Editing a nanobody against a bacterial DUF2383 domain-containing protein

The target, a bacterial DUF2383 domain-containing protein: MVKELQDIFRDVYIKERKLNMLYGILIEAGTIDNGFFVKARENQNGDLQMLQEINLQYGNQEIDSGILEKMGESLLQLRSSLKEREDLMREILKAENELVELYKNSLRFLTSDDQTRRLINRILTVKLFHKRELMDSLQTFTP

The starting nanobody, numbered sequentially along its chain: DVQLVESGGGLVQPGGSLRLSCAASESTLSDYPIAWYRQGPGEQRELVAVIFEGNSTLYADSVKGRFTISRDNAKNMVYLLMSNLRPEDTAVYYCNRDYFDPWGQGTQVTVSS

This is the structural model for those sequences.
């Protein structure tokens, strides 16, 4: 149980850092009102701080800066191969979906840590709204 | 595990209003985000509105401007005020605070002429 949570929270933190970089790429590239994505990224910055504390609580170490640098390089290469804003939004949706499933999985194991459970439920609830808004926005790109 | 109890549903004409209530007897709702979900016939349960601990709110686009979620901490209640109801709002409505807490029976809202 604790080892499963340790692995889940490490994966969650890595994926949230990746998603943060994806939002940054989208915001920098956009010429349209990016208010949704800016707010999503602001919420995520607070989440990342709390998730770092949870990771230390569950025995994970700080993520190596070299891993984060390689992740950023891979995402910039992905951006150069993506032709439209819609493609980048679909990558963000994919990452949000993966995170939703990881958060759900963590809740299956969080039976005795009420404080962490409340934080994860809060993050999951916000992601479900963001995911729905993103799905609705993508539907408008497909007339 | 905490189960919340929904009430206030009913049959209403299009354009009408209803106020749903969400109650718990043994848990303080003010410490949690409380969300309303709905499930229409043959559909998956969808998130409708949430009120957070600090009373900020989020709404699904389909209900923005028509639904209002609110909290009464003295009564330990959360409400969903539904205005200008449409036939597509017909569903069983549920409230919950924790994704894996047991779902209640819900409260049926039917919008029909």
């Amino acid at each position: 149980m604790v080892k499963e949570l340790q692995d889940i929270f490490r994966d969650v933190y890595i994926k949230e850092r990746k998603l943060n970089m994806l939002y940054g790429i989208l915001i920098e590239a956009g010429t349209i009102d990016n208010g949704f994505f800016v707010k999503a990224r602001e919420n995520q910055n607070g989440d990342l701080q709390m998730l770092q504390e949870i990771n230390l609580q569950y025995g994970n170490q700080e993520i190596d800066s070299g891993i984060l640098e390689k992740m950023g390089e891979s995402l910039l290469q992905l951006r150069s191969s993506l032709k439209e804003r819609e493609d980048l939004m679909r990558e963000i949706l994919k990452a949000e979906n993966e995170l939703v499933e990881l958060y759900k999985n963590s809740l299956r194991f969080l039976t005795s840590d009420d404080q962490t459970r409340r934080l994860i439920n809060r993050i999951l609830t916000v992601k479900l709204f963001h995911k729905r808004e993103l799905m609705d926005s993508l539907q408008t790109f497909t007339p | 595990d905490v189960q919340l109890v929904e009430s206030g549903g009913g049959l209403v004409q299009p354009g009408g209003s209803l106020r749903l209530s969400c109650a718990a007897s043994e848990s303080t709702l003010s410490d949690y985000p409380i969300a309303w979900y709905r499930q229409g016939p043959g559909e998956q349960r969808e998130l409708v509105a949430v009120i957070f601990e600090g009373n900020s709110t989020l709404y699904a686009d389909s209900v923005k401007g028509r639904f209002t979620i609110s909290r009464d901490n003295a009564k330990n209640m959360v409400y969903l005020l539904m205005s200008n109801l449409r036939p597509e709002d017909t569903a069983v409505y549920y409230c919950n605070r924790d994704y894996f807490d047991p779902w209640g029976q819900g409260t049926q809202v039917t919008v029909s002429s």

All structures and binding changes described here were predicted by a model, not measured.

The first variant carried D31G in CDR1, where the binder's aspartate only grazed target R118. Following this edit, the complex was predicted to be less stable, and the starting design remained the reference. The variant could not be placed reliably on the target, so no contacts explain the loss. Glycine may have made the loop too flexible.

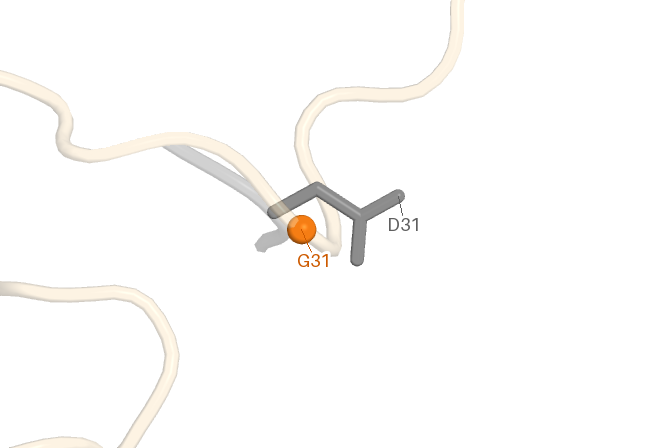
Close-up of D31G, with the old side chain gray and the new residue orange; target residues, blue in the close-ups, are too distant to be drawn here. Here and below, any dashes link polar atoms that lie close in one sampled model; the text goes by what most predictions agree on, which may be fewer bonds.

G54D changed a CDR2 glycine that had no lasting contact with the target. The takeaway was that predicted binding held steady, and the edit was not kept. The new aspartate only brushed target R122, perhaps too loosely for the opposite charges to matter.

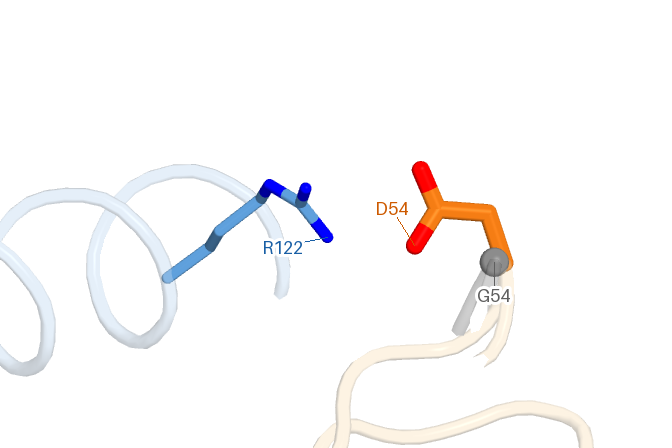
Close-up of G54D with target R122.

The next variant combined F52Y/G54D/Y99H/F100S. In CDR2, F52 had rested against target R122 and V126, while G54 had no regular partner. In CDR3, Y99 had packed against target K104 and L124, with a hydrogen bond to K104 and a backbone hydrogen bond to N121. Binder F100 had lain against target K104, L107 and R108. When binding was evaluated, the combination helped in the prediction, and it became the reference.

Y52 now packed against target R122 and T125, and D54 formed a salt bridge with R122. H99 hydrogen-bonded to target N121 and T125 and sat against L124, T125 and L128, whereas S100 found no consistent partner. Binder E53 also gained a salt bridge to target R118. Better polar pairing may have outweighed the lost phenylalanine contacts, but no single edit can take the credit.

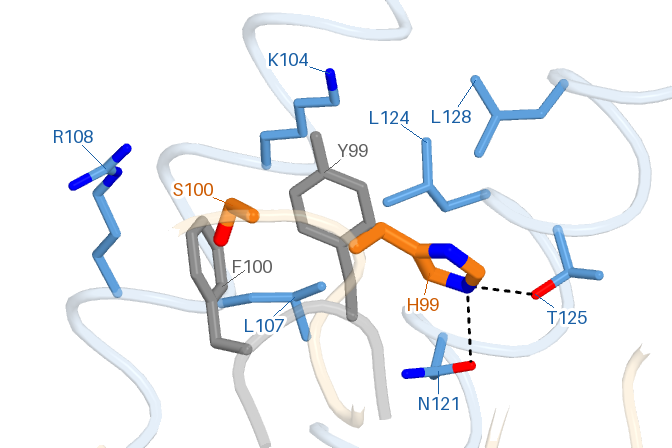
Close-up of Y99H/F100S with target K104, L107, R108, N121, L124, T125 and L128.

Y52D replaced the binder tyrosine lying against target R122 and T125. Following the edit, the modelled complex was less stable, so the reference stood. D52 made a salt bridge with target R122, but binder D54 lost its own bridge to that arginine and binder S56 lost a hydrogen bond to it. The new acid apparently just took over a neighbor's partner, at the cost of the ring's packing.

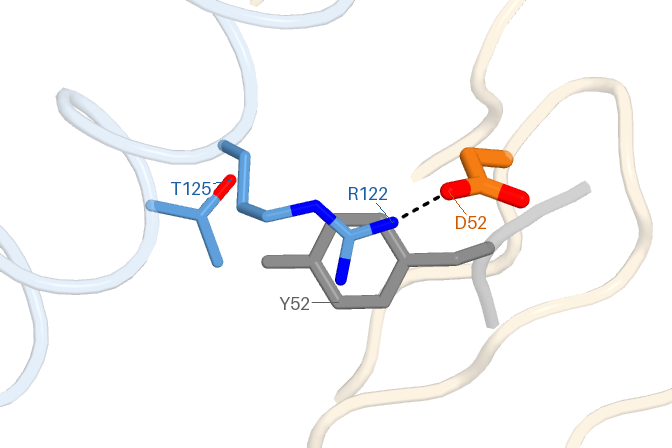
Close-up of Y52D with target R122 and T125.

Y52S put a small polar residue in place of the same ring beside target R122 and T125. The takeaway here was that predicted binding deteriorated, and tyrosine stayed. S52 made no persistent contact, and binder P33, E53 and S56 lost contacts with target N121, R118 and R122, respectively. Serine was probably too short to reach the helix and steady the surrounding loops.

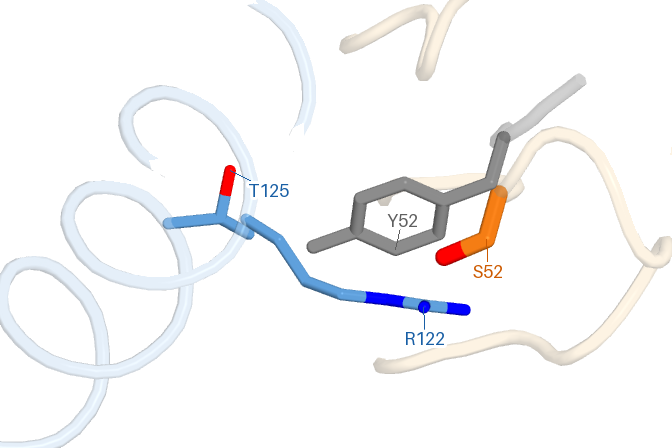
Close-up of Y52S with target R122 and T125.

D98Y altered the CDR3 aspartate that formed a salt bridge with target R117. On evaluation, the edit hurt predicted binding badly and was discarded. No trustworthy arrangement of the complex emerged. A reasonable inference is that removing the charge pair was costly, and the bulky ring may have added to the problem.

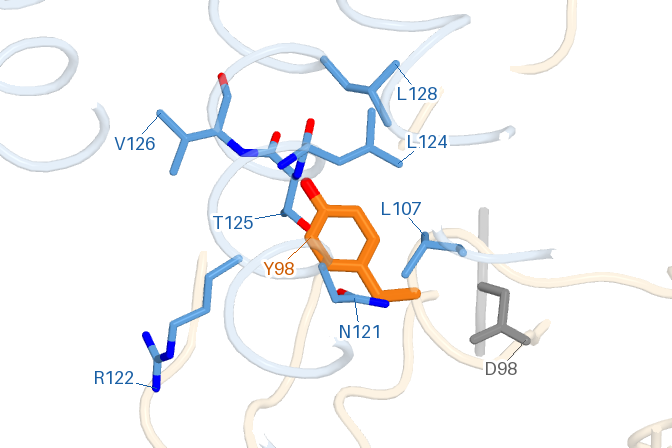
Close-up of D98Y, laid onto the earlier design's pose, with target L107, N121, R122, L124, T125, V126 and L128.

S100V changed the CDR3 serine that had no steady hold on the target. Following this edit, the complex was predicted to be far more stable, and the variant became the reference. V100 packed against target K104, L107 and R108, the patch that phenylalanine had once covered, and binder Y52 gained a hydrogen bond to target N121. Lysine and arginine have long hydrocarbon stems beneath their charged tips. Together with the leucine, these likely offered a nonpolar surface that valine could cover and serine could not.

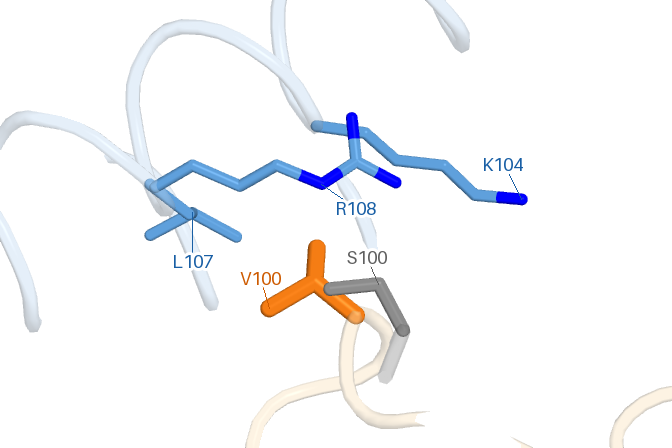
Close-up of S100V with target K104, L107 and R108.

V100Y enlarged the binder residue now nestled against target K104, L107 and R108. The takeaway was that computed binding deteriorated sharply, so valine was retained. The model gave no dependable placement for this variant. Since phenylalanine had fitted here in the starting design, an aromatic ring alone is an incomplete explanation. The added hydroxyl, or the ring's fit beside the intervening edits, may have been responsible.

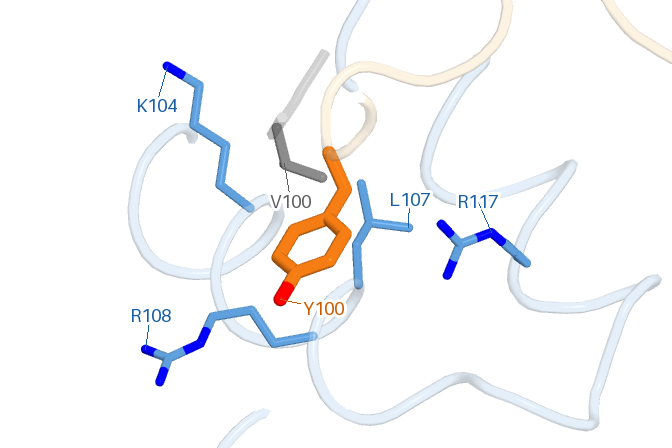
Close-up of V100Y with target K104, L107, R108 and R117.

H99V replaced the CDR3 histidine that lay against target L124 and L128 and hydrogen-bonded to T125. When evaluated, it hurt predicted binding severely, and histidine stayed. The binder's position on the target became uncertain. Valine is shorter and its side chain cannot hydrogen-bond, so it probably could not serve both the leucines and the threonine.

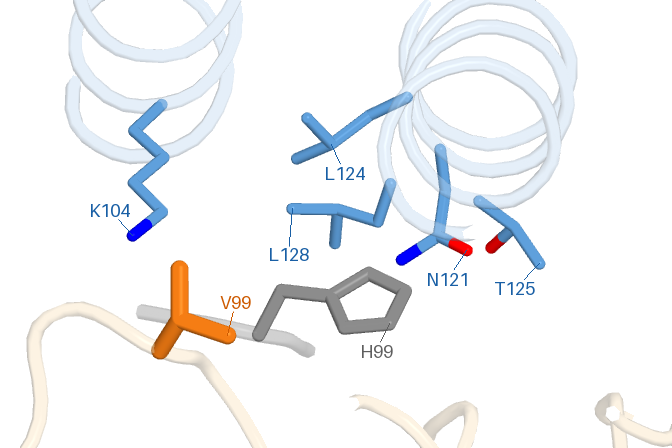
Close-up of H99V, laid onto the earlier design's pose, with target K104, N121, L124, T125 and L128.

Y52T returned to the CDR2 tyrosine, which in this reference hydrogen-bonded to target N121 and T125 and packed against N121 and R122. Following the edit, the complex was expected to be less stable, and the reference was unchanged. T52 had no sustained contact, and binder S56 again lost its hydrogen bond to target R122. As with serine, a hydroxyl seemed of little use without the ring's reach.

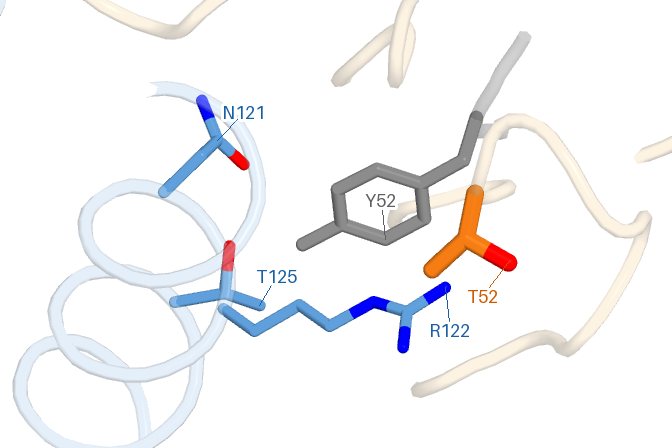
Close-up of Y52T with target N121, R122 and T125.

N55D added a negative charge at a CDR2 position with no regular target contact. The takeaway was that modelled binding held steady, and the edit was not carried forward. D55 found no partner either, which suggests that an extra acid in this loop does little unless it can pair with something.

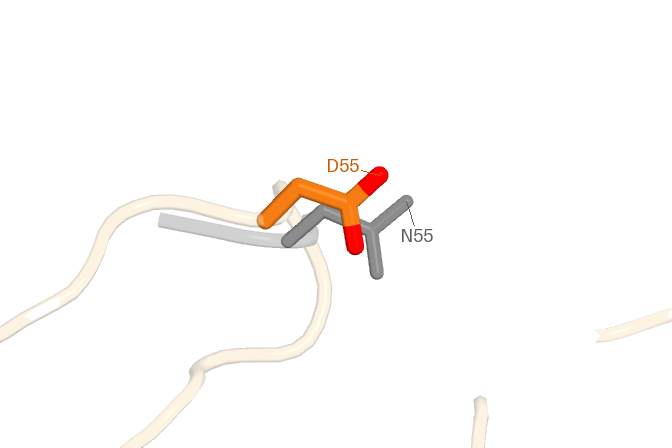
Close-up of N55D, with no target residue near enough to be drawn.

Y59E exchanged a CDR2 tyrosine that only skimmed target F129. On evaluation, it neither helped nor hurt predicted binding, so the reference stood. E59 skimmed the same residue. That such different side chains fared alike suggests this position lay at the margin of the interface.

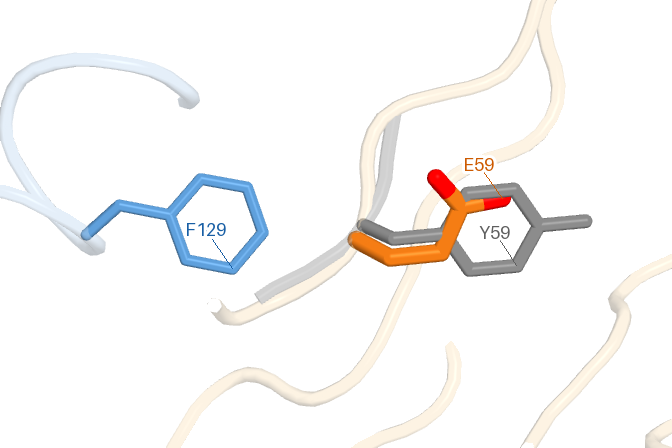
Close-up of Y59E with target F129.

P33L changed the CDR1 proline resting against target N121. Following this edit, the predicted complex was more stable, and the variant became the reference. L33 touched the same asparagine, but its neighbors adjusted. Binder E53 gained a salt bridge to target R122, binder D98 settled against N121, and binder Y52 traded its N121 contacts for packing against target T125. Leucine may have filled the space better or freed the backbone from proline's constraint; the contacts do not settle which.

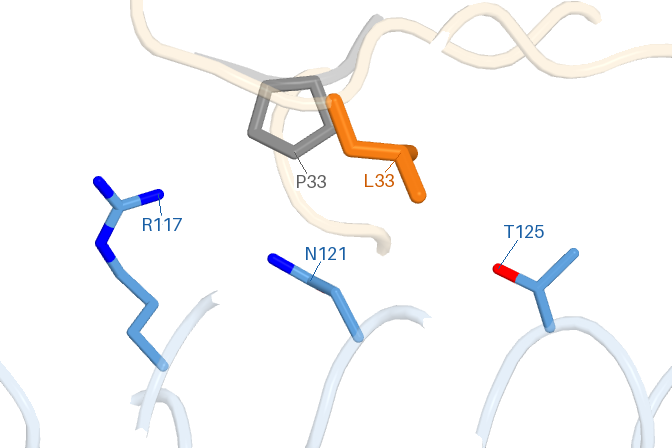
Close-up of P33L with target R117, N121 and T125.

Y32M/S56Y/L58Y/D98N spanned all three binder loops. Y32 had leaned on target R117, S56 had grazed target R122, and L58 had lightly touched target T125, V126 and F129. D98 had held its salt bridge to target R117 while packing against and hydrogen-bonding to N121. The takeaway was that predicted binding deteriorated greatly, and none of the edits was kept.

The binder shifted on the target. Y56 met target K39, and Y58 hydrogen-bonded to target D33 and lay against G35 and F36. M32 had no stable contact, and N98 only brushed target T125, L128 and F129. Losing the hold on R117 may have let the binder move, though the edits' effects cannot be separated.

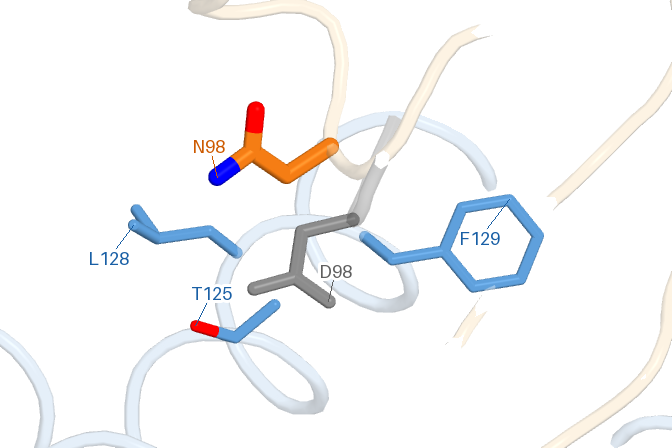
Close-up of D98N, with the old binder laid onto the new pose, showing target T125, L128 and F129.

In D31E/L33Q/Y59S/D98S, binder D31 had been only loosely near target R117 and R118, as had Y59 near target F129. L33 had packed against target N121, and D98 had engaged both R117 and N121. When binding was evaluated, the set hurt it in the prediction and was dropped. E31 and S59 stayed peripheral, while Q33 kept the N121 contact and added a hydrogen bond to target T125. S98 scarcely reached target L107 and N121. The missing R117 salt bridge is a plausible cause, although this variant did not isolate it.

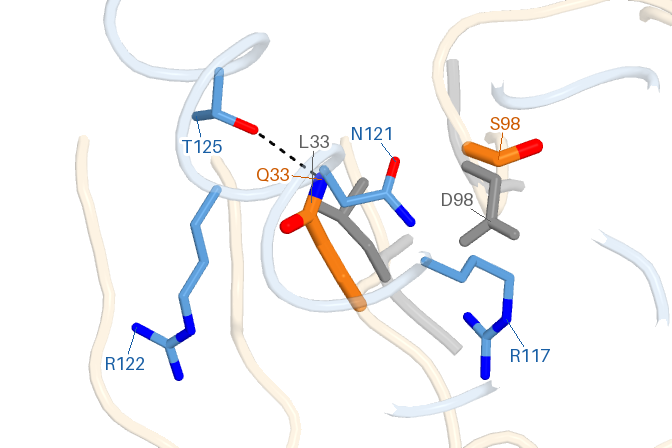
Close-up of L33Q/D98S with target R117, N121, R122 and T125.

L33T/Y52Q/Y59W/D98L changed binder L33 on target N121, Y52 on target R122 and T125, Y59 at the edge of target F129, and D98 on target R117 and N121. Following these edits, the complex was predicted to be far less stable, and the reference stood. T33 hydrogen-bonded to target N121 and L98 packed against N121 and L124, but Q52 and W59 made only glancing contacts. Binder Y32 also came off target R117, and the salt bridge from binder E53 moved from target R122 to R117. Giving up both the tyrosine ring and the aspartate probably contributed, in unknown shares.

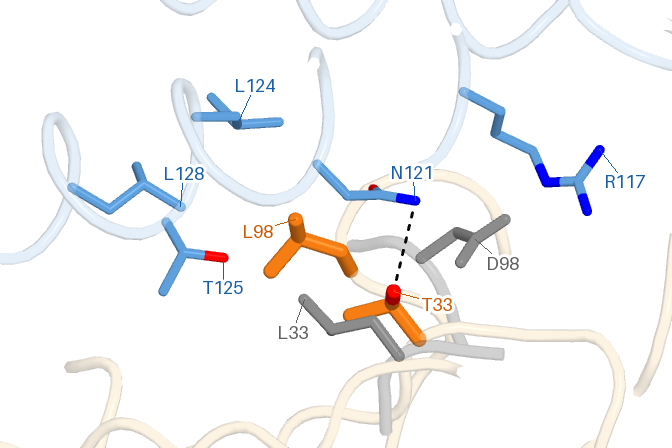
Close-up of L33T/D98L with target R117, N121, L124, T125 and L128.

The best design overall carried P33L/F52Y/G54D/Y99H/F100V and was predicted, with a confidently modelled interface, to bind far better than the start: DVQLVESGGGLVQPGGSLRLSCAASESTLSDYLIAWYRQGPGEQRELVAVIYEDNSTLYADSVKGRFTISRDNAKNMVYLLMSNLRPEDTAVYYCNRDHVDPWGQGTQVTVSS

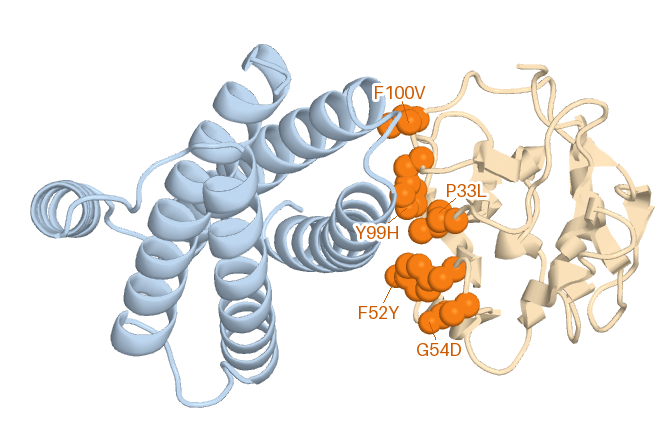
The whole final complex, with the target pale blue, the binder pale orange and the side chains that differ from the start as orange spheres.

On this helical face of the target, the predictions favored an interface carried by binder positions 98 to 100 and 52. They preferred aspartate at 98 to pair with target R117, histidine at 99 to cover target L124 and L128 while hydrogen-bonding to T125, and a compact nonpolar valine at 100 against target K104, L107 and R108. At 52 they favored an aromatic ring across target R122 and T125, and at 33 leucine over proline beside target N121. Binder E53 and D54 complemented target R122, although G54D alone made no clear difference. The binder's framework completed the contact, with L47 and A60 against target F129 and E46 paired with target R132.

The predictions argued against small or acidic residues at binder position 52, valine at 99, serine or tyrosine at 100, and glycine at 31. Every variant that gave up D98 was predicted to bind less well, while acids with no partner, at 55 or 59, brought no predicted gain.